Biochemist: The target is a DUF1659 domain-containing protein from Bacillota: MKTVEKVKLKVSFTINDGEKNVNKSKTYSSINSSASDENLKKAGDAVLTLIEGNNKNVYRIEEAILD

The starting nanobody, numbered sequentially along its chain, is: QVQLQESGGGLVQPGGSLRLSCAASGSTSSIYLMGWYRQAPGKQRELVAAINSGGLILYADSVKGRFTISRDNAKNTVYLQMNSLKPEDTAVYYCTAVGKRYRKPYWGQGTQVTVSS

Modelled complex:
Amino acid sequence: MKTVEKVKLKVSFTINDGEKNVNKSKTYSSINSSASDENLKKAGDAVLTLIEGNNKNVYRIEEAILD
Amino acid sequence: QVQLQESGGGLVQPGGSLRLSCAASGSTSSIYLMGWYRQAPGKQRELVAAINSGGLILYADSVKGRFTISRDNAKNTVYLQMNSLKPEDTAVYYCTAVGKRYRKPYWGQGTQVTVSS
């Protein structure tokens, strides 16, 4: 059993900076530690629509106490 | 179609506060996520805060603890309370919205925030 204390949303993407493809990521702190994977995936996909790039992925990052 | 109208920008001294508002109109039931981007001259646009239809709230690390995003669903309005403002917060702040089905972003016209002594 675990108790989740912190949840972050990470998105990754690849951009072309005019010369080469560069891998990038952005991490955002979630206030709601009970956010489901589905809710975070939808939010990450929405955030990624605001970013130009390819190879887009959404990650859940959590820090949890093991009981 | 969704239209976004920002207000509340201005000039403040470092350490000061401002509150931005973004009122959405049109097909507002199609909105999944609303948020605030900022762009300083010569810098890339960055998302500073967002809230989705389910109440999930996100902050960029650079504003976490100083900025608070909130929503009034009855008015279809999103607010950004900006406290402890720093010169590096100087930027044009844009309201943005992402729709449920097409995920196509909408942008407001931008409001200038200047933090200077």
């Amino acid at each position: 059993m675990k108790t989740v204390e912190k949840v972050k949303l990470k998105v990754s993407f690849t951009i072309n900076d005019g010369e080469k493809n560069v891998n990038k990521s952005k991490t955002y702190s979630s206030i709601n530690s009970s956010a489901s994977d589905e809710n975070l995936k939808k939010a990450g996909d929405a955030v990624l629509t605001l970013i130009e790039g390819n190879n887009k992925n959404v990650y859940r990052i959590e820090e949890a106490i093991l009981d | 179609q969704v239209q976004l109208q920002e207000s509340g920008g201005g000039l403040v001294q470092p350490g000061g506060s401002l509150r931005l508002s973004c009122a959405a109109s049109g097909s507002t039931s199609s909105i999944y996520l609303m948020g605030w981007y900022r762009q300083a001259p010569g810098k890339q646009r960055e998302l500073v805060a967002a809230i989705n239809s389910g109440g999930l709230i996100l902050y960029a690390d650079s504003v976490k603890g100083r900025f608070t995003i909130s929503r009034d669903n009855a008015k279809n309005t999103v607010y950004l309370q900006m406290n402890s403002l720093k010169p590096e917060d100087t930027a044009v702040y844009y309201c943005t919205a992402v729709g449920k089905r097409y995920r196509k972003p909408y942008w407001g016209q931008g409001t200038q925030v200047t933090v200077s002594s």

Structural biologist: Every structure, and every verdict on whether an edit helps binding, is computed rather than measured.

Biochemist: What does V98Q do in the nanobody's CDR3?

Structural biologist: It is predicted to diminish binding, so the starting design remains our reference. Val98 rests against Ala46 and Leu50 on the target's helix, whereas the glutamine variant cannot be placed reliably. A longer, polar side chain probably suits that hydrophobic patch poorly.

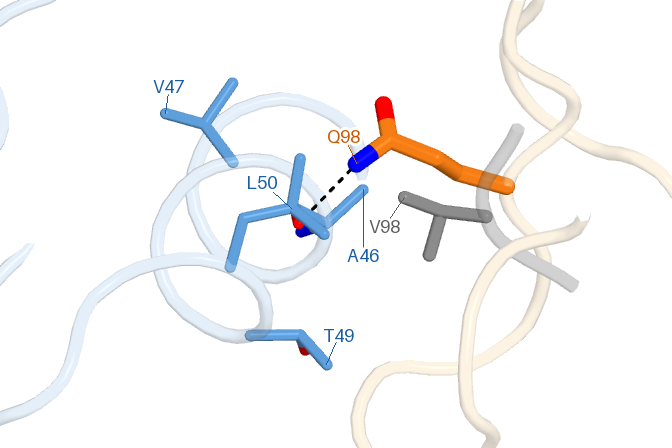
V98Q near Ala46, Val47, Thr49 and Leu50, with the old side chain gray, the new one orange and target residues blue. These views use one predicted model apiece and draw its polar contacts as dashes; only those that persist from model to model count as bonds in the text.

Biochemist: And G54Y/R103K, in CDR2 and CDR3?

Structural biologist: That scores about level with the reference, which stays. Unlike glycine, Tyr54 lies against target Asn39 and hydrogen-bonds to Lys42. Lys103, however, only grazes target Thr49, losing arginine's packing and backbone hydrogen bond. The effects may cancel.

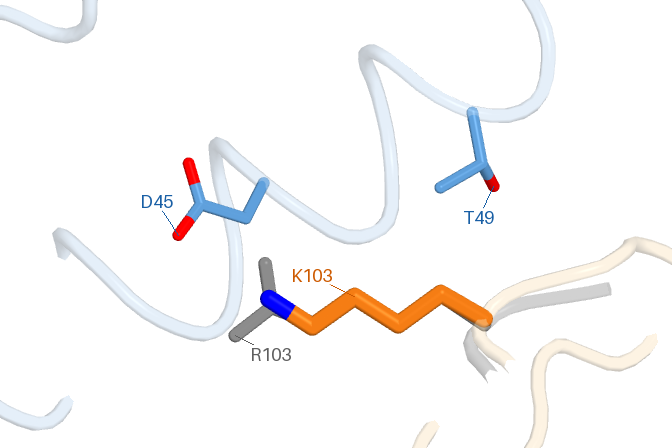
R103K beside target Asp45 and Thr49.

Biochemist: What about Y32D in CDR1?

Structural biologist: It is predicted to boost binding and becomes the reference. Tyr32 covered target Lys42, Ala43 and Ala46 and hydrogen-bonded to Ala43's backbone; aspartate merely brushes Lys42. Meanwhile, the binder's Gly54 and Leu56 reach target Asn39, although Ile57 loses its hold on target Ile31. Removing the ring may let CDR2 settle against the helix, and the negative charge may complement Lys42.

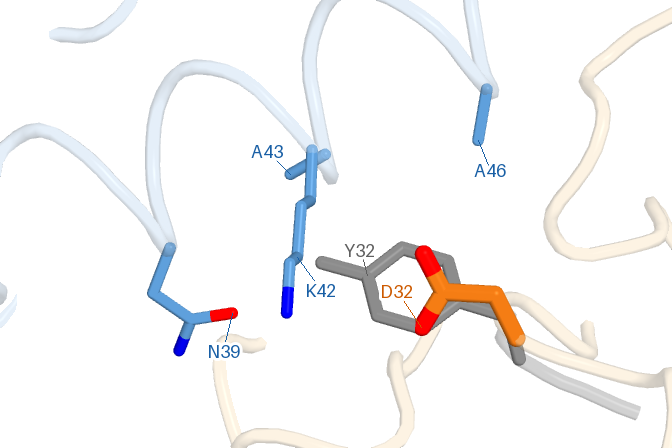
Y32D with target Asn39, Lys42, Ala43 and Ala46.

Biochemist: How does L58I in CDR2 fare?

Structural biologist: Predicted binding is essentially unchanged, and we keep leucine. Both isomers pack against Leu9 and Tyr28 in the target's strands, so this spot seems to accept either hydrophobic shape.

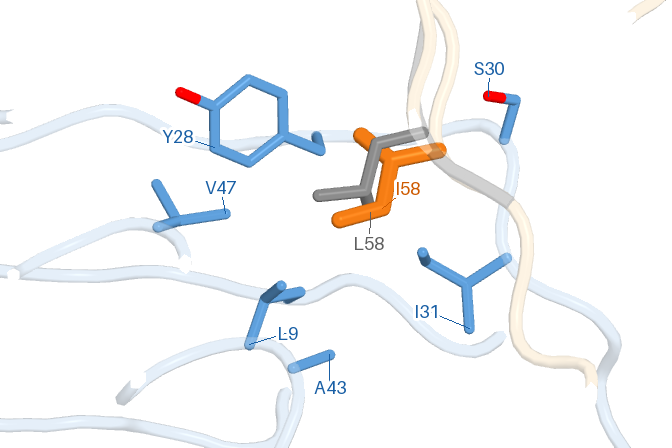
L58I among target Leu9, Tyr28, Ser30, Ile31, Ala43 and Val47.

Biochemist: What happens with I57E/T96V, in CDR2 and CDR3?

Structural biologist: This variant is more likely to bind, by the model, and both edits carry forward. Position 57 only skims the target around Ile31, before and after. Val96 packs against target Leu50, which threonine hardly reached. Trading a hydroxyl for a methyl beside leucine plausibly helps, but the edits came together, so neither can claim the credit.

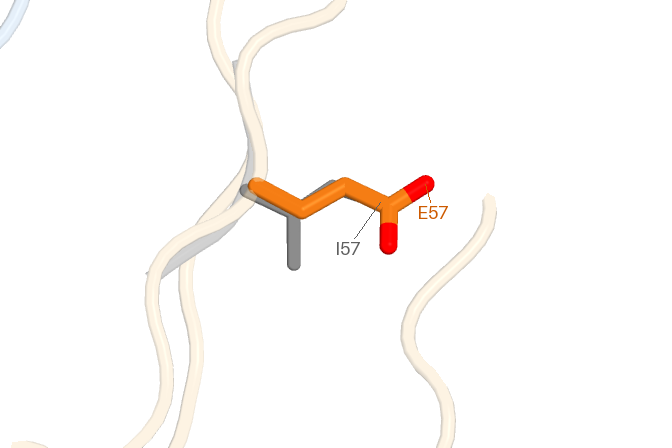
I57E, with no target residue close enough to draw.

Biochemist: And Y102H/P105Y, both in CDR3?

Structural biologist: Expected affinity holds steady, as does the reference. His102 lies along target Lys42, Asp45 and Ala46, as tyrosine does. Tyr105 takes over proline's contact with target Leu50, while the binder's Trp107 loses its own, so the extra bulk may just redistribute the packing.

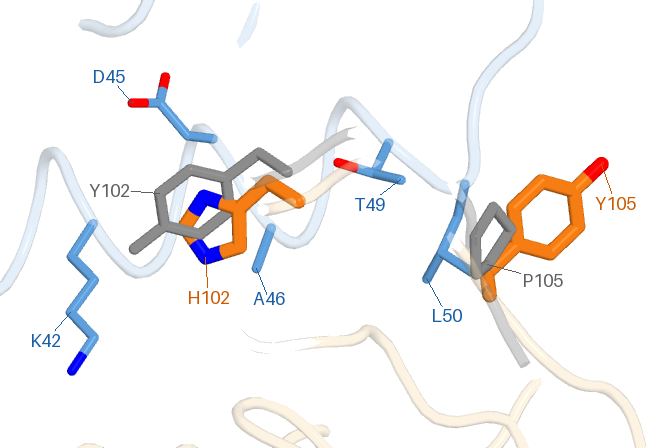
Y102H/P105Y with target Lys42, Asp45, Ala46, Thr49 and Leu50.

Biochemist: What if E57K reverses the charge there?

Structural biologist: The variant scores about the same, so glutamate stays. Both side chains are marginal to the target's loop around Ile31, which may explain why charge matters little.

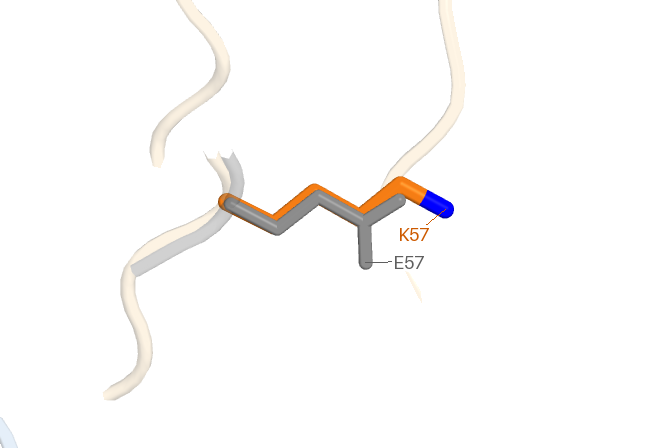
E57K, with no target residue near enough to show.

Biochemist: What does P105A do?

Structural biologist: It is expected to enhance affinity and joins the reference. Proline packed on target Leu50, while alanine just skims Thr49 and Leu50. Elsewhere, the binder's Leu56 regains target Asn39, and framework Asp61 and Lys64 engage target Ser29 and Ser30. Relaxing proline's backbone constraint may let the whole nanobody seat better.

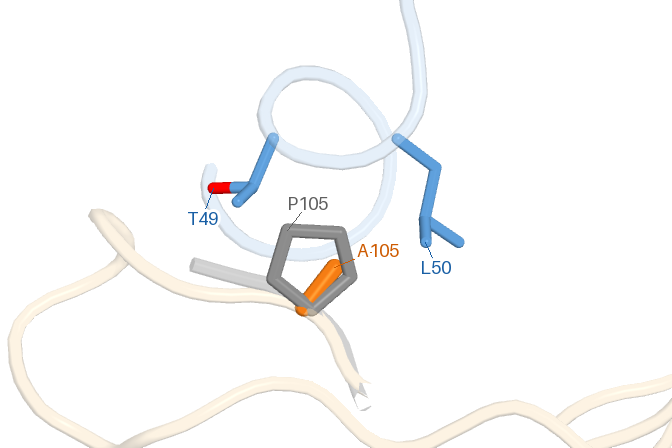
P105A beside target Thr49 and Leu50.

Biochemist: How about E57R/R103L?

Structural biologist: The pair scores far below the reference and is dropped. Arg57 remains peripheral, and Leu103 packs more closely on target Thr49 than arginine did. However, the binder's Tyr102 loses target Lys42 and Asp45, and its Lys64 loses target Ser30. CDR3 may be displaced, though I cannot say which edit is responsible.

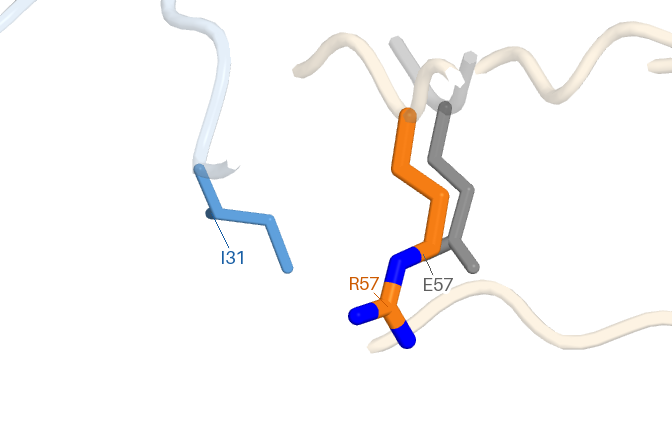
E57R near target Ile31.

Biochemist: And V98L?

Structural biologist: The model makes it much less likely to bind, so valine stays. Leucine keeps target Ala46 and Leu50 but loses Thr49, and the binder's Tyr102 again comes away from target Lys42 and Asp45. Taken with glutamine, this suggests room for only a compact side chain.

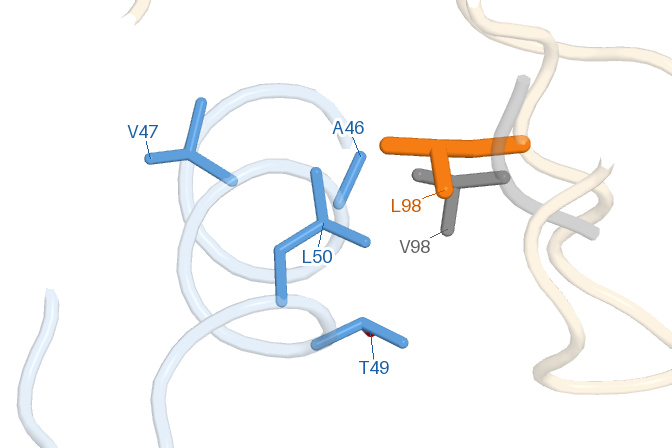
V98L facing target Ala46, Val47, Thr49 and Leu50.

Biochemist: What comes of Y102L?

Structural biologist: It is expected to reduce affinity and is set aside. Tyr102 spans target Lys42, Asp45 and Ala46, with a backbone hydrogen bond to Thr49, whereas leucine makes no lasting contact. A flat ring probably lies better along this partly charged surface.

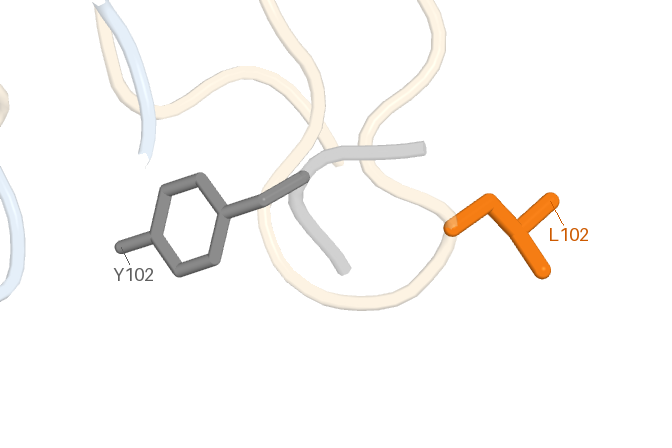
Y102L, with the old binder laid onto the new pose and no target residue close enough to draw.

Biochemist: What about L33D/E57R, in CDR1 and CDR2?

Structural biologist: Together they are predicted to diminish binding, and neither is kept. Asp33 still meets target Ala46, and Arg57 just grazes target Ile31. Placing a charge against alanine's methyl group may be costly, despite a new hydrogen bond from the binder's Asn52 to target Asn39, but the arginine could also contribute.

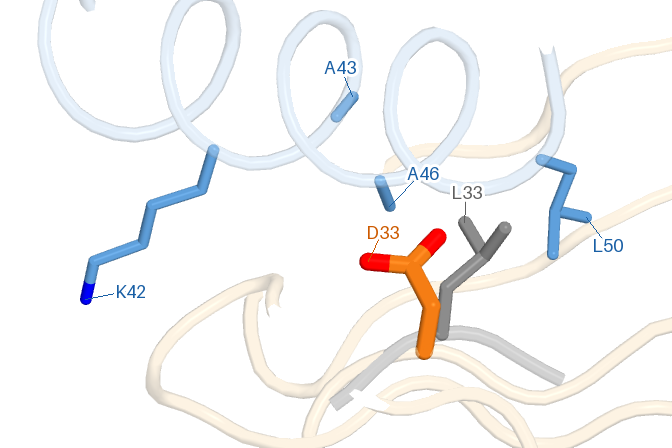
L33D with target Lys42, Ala43, Ala46 and Leu50.

Biochemist: How does D32Q compare?

Structural biologist: It scores below the reference, so aspartate remains. Glutamine also only brushes target Lys42, plus Ala46, while the binder's Leu56 loses target Asn39 and its Tyr102 loses target Lys42 and Asp45. Aspartate's shortness, charge or both may help those neighbors sit properly.

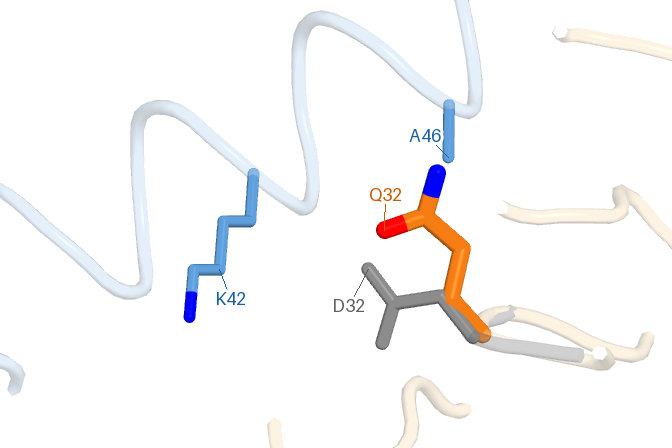
D32Q near target Lys42 and Ala46.

Biochemist: And G54N?

Structural biologist: Binding is predicted to stay much the same, and glycine is retained. Its backbone already hydrogen-bonds to target Asn39. Asparagine both bonds to and packs against that residue, apparently exchanging one polar contact for an equivalent one.

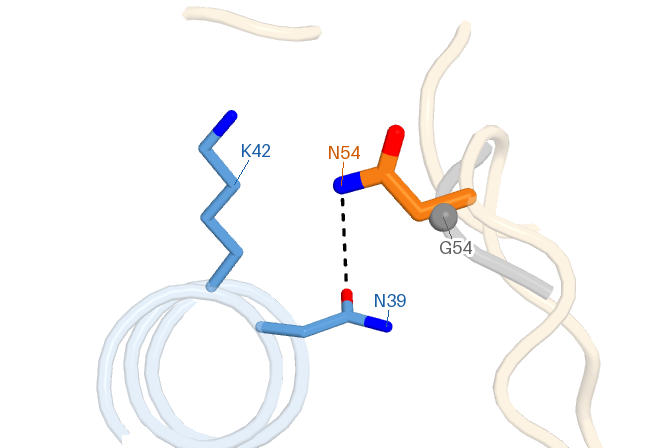
G54N beside target Asn39 and Lys42.

Biochemist: What does L33K do?

Structural biologist: It is expected to reduce affinity sharply, so leucine stays. Both residues pack on target Ala46, so contacts alone don't explain the drop. Lysine probably pays a penalty for bringing charge into a hydrophobic area, as aspartate may have.

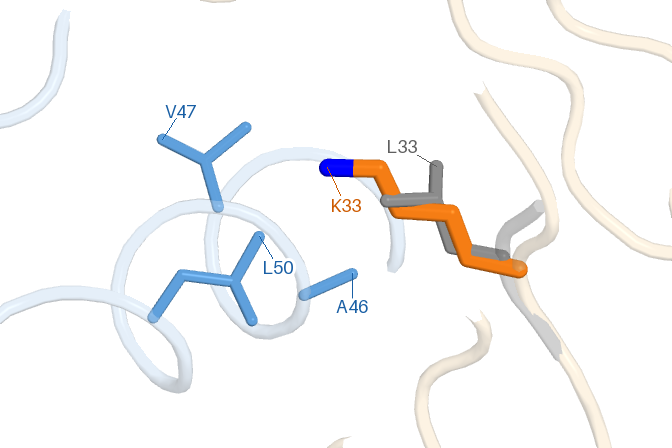
L33K facing target Ala46, Val47 and Leu50.

Biochemist: What about Y102W?

Structural biologist: That variant is less likely to bind, by the model, and is not kept. Tryptophan holds none of tyrosine's contacts along the target helix. Aromatic character alone seems insufficient: histidine's single ring sat there, but the double ring may be too large.

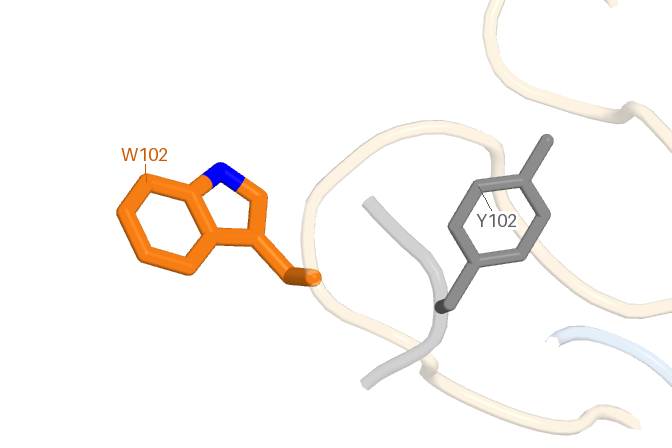
Y102W, with the old binder superimposed on the new pose and no target residue near enough to show.

Biochemist: And D32Y/R103G?

Structural biologist: It scores below the reference, which stands. Tyr32 recovers its contacts with target Lys42, Ala43 and Ala46, while Gly103, like arginine, hardly reaches target Thr49. The binder's Gly54 and Leu56 lose target Asn39, and Leu56 also loses Leu40. That fits the ring holding CDR2 off the helix, though the glycine may share the blame.

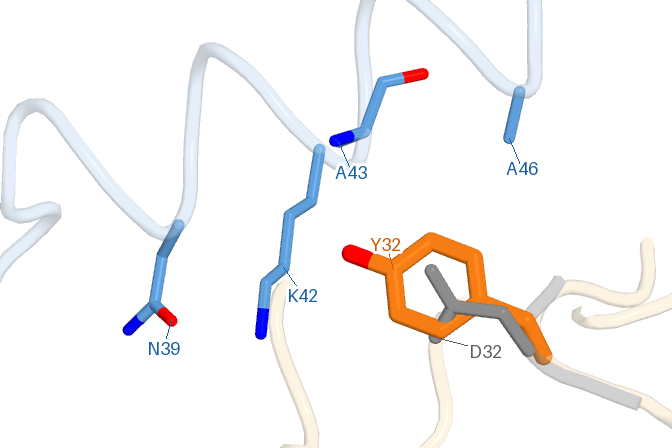
D32Y with target Asn39, Lys42, Ala43 and Ala46.

Biochemist: Which design is best overall?

Structural biologist: The one carrying Y32D/I57E/T96V/P105A. It is predicted to bind far better than the start, with moderate confidence in its interface. Its sequence is: QVQLQESGGGLVQPGGSLRLSCAASGSTSSIDLMGWYRQAPGKQRELVAAINSGGLELYADSVKGRFTISRDNAKNTVYLQMNSLKPEDTAVYYCVAVGKRYRKAYWGQGTQVTVSS

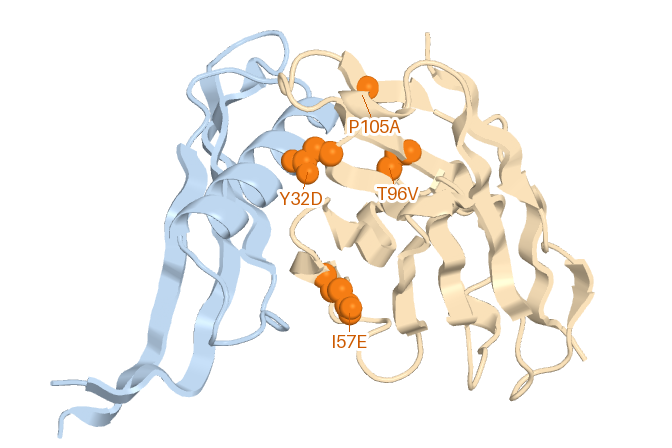
The final complex, with the target pale blue, the binder pale orange and the side chains that differ from the start as orange spheres.

Biochemist: So what does this target want from a binder?

Structural biologist: The predictions favor a close hydrophobic fit over the target's Ala46 and Leu50, supplied by the binder's Leu33, Tyr37, Val96, Val98 and Trp107. Position 98 needs a compact side chain, and position 102 a single ring, preferably tyrosine, along target Lys42, Asp45 and Ala46.

In CDR2, Asn52 and Gly54 hydrogen-bond to target Asn39, Leu56 covers target Asn39 and Leu40, and leucine or isoleucine at 58 meets target Leu9 and Tyr28. Framework Leu47, Asp61 and Lys64 extend the interface across target Tyr28, Ser29 and Ser30. Aspartate at 32 and alanine at 105 are favored despite touching little, so more contact at one position need not mean better predicted binding.

The models argue against charge at 33, longer side chains at 98, leucine or tryptophan at 102, and tyrosine or glutamine at 32.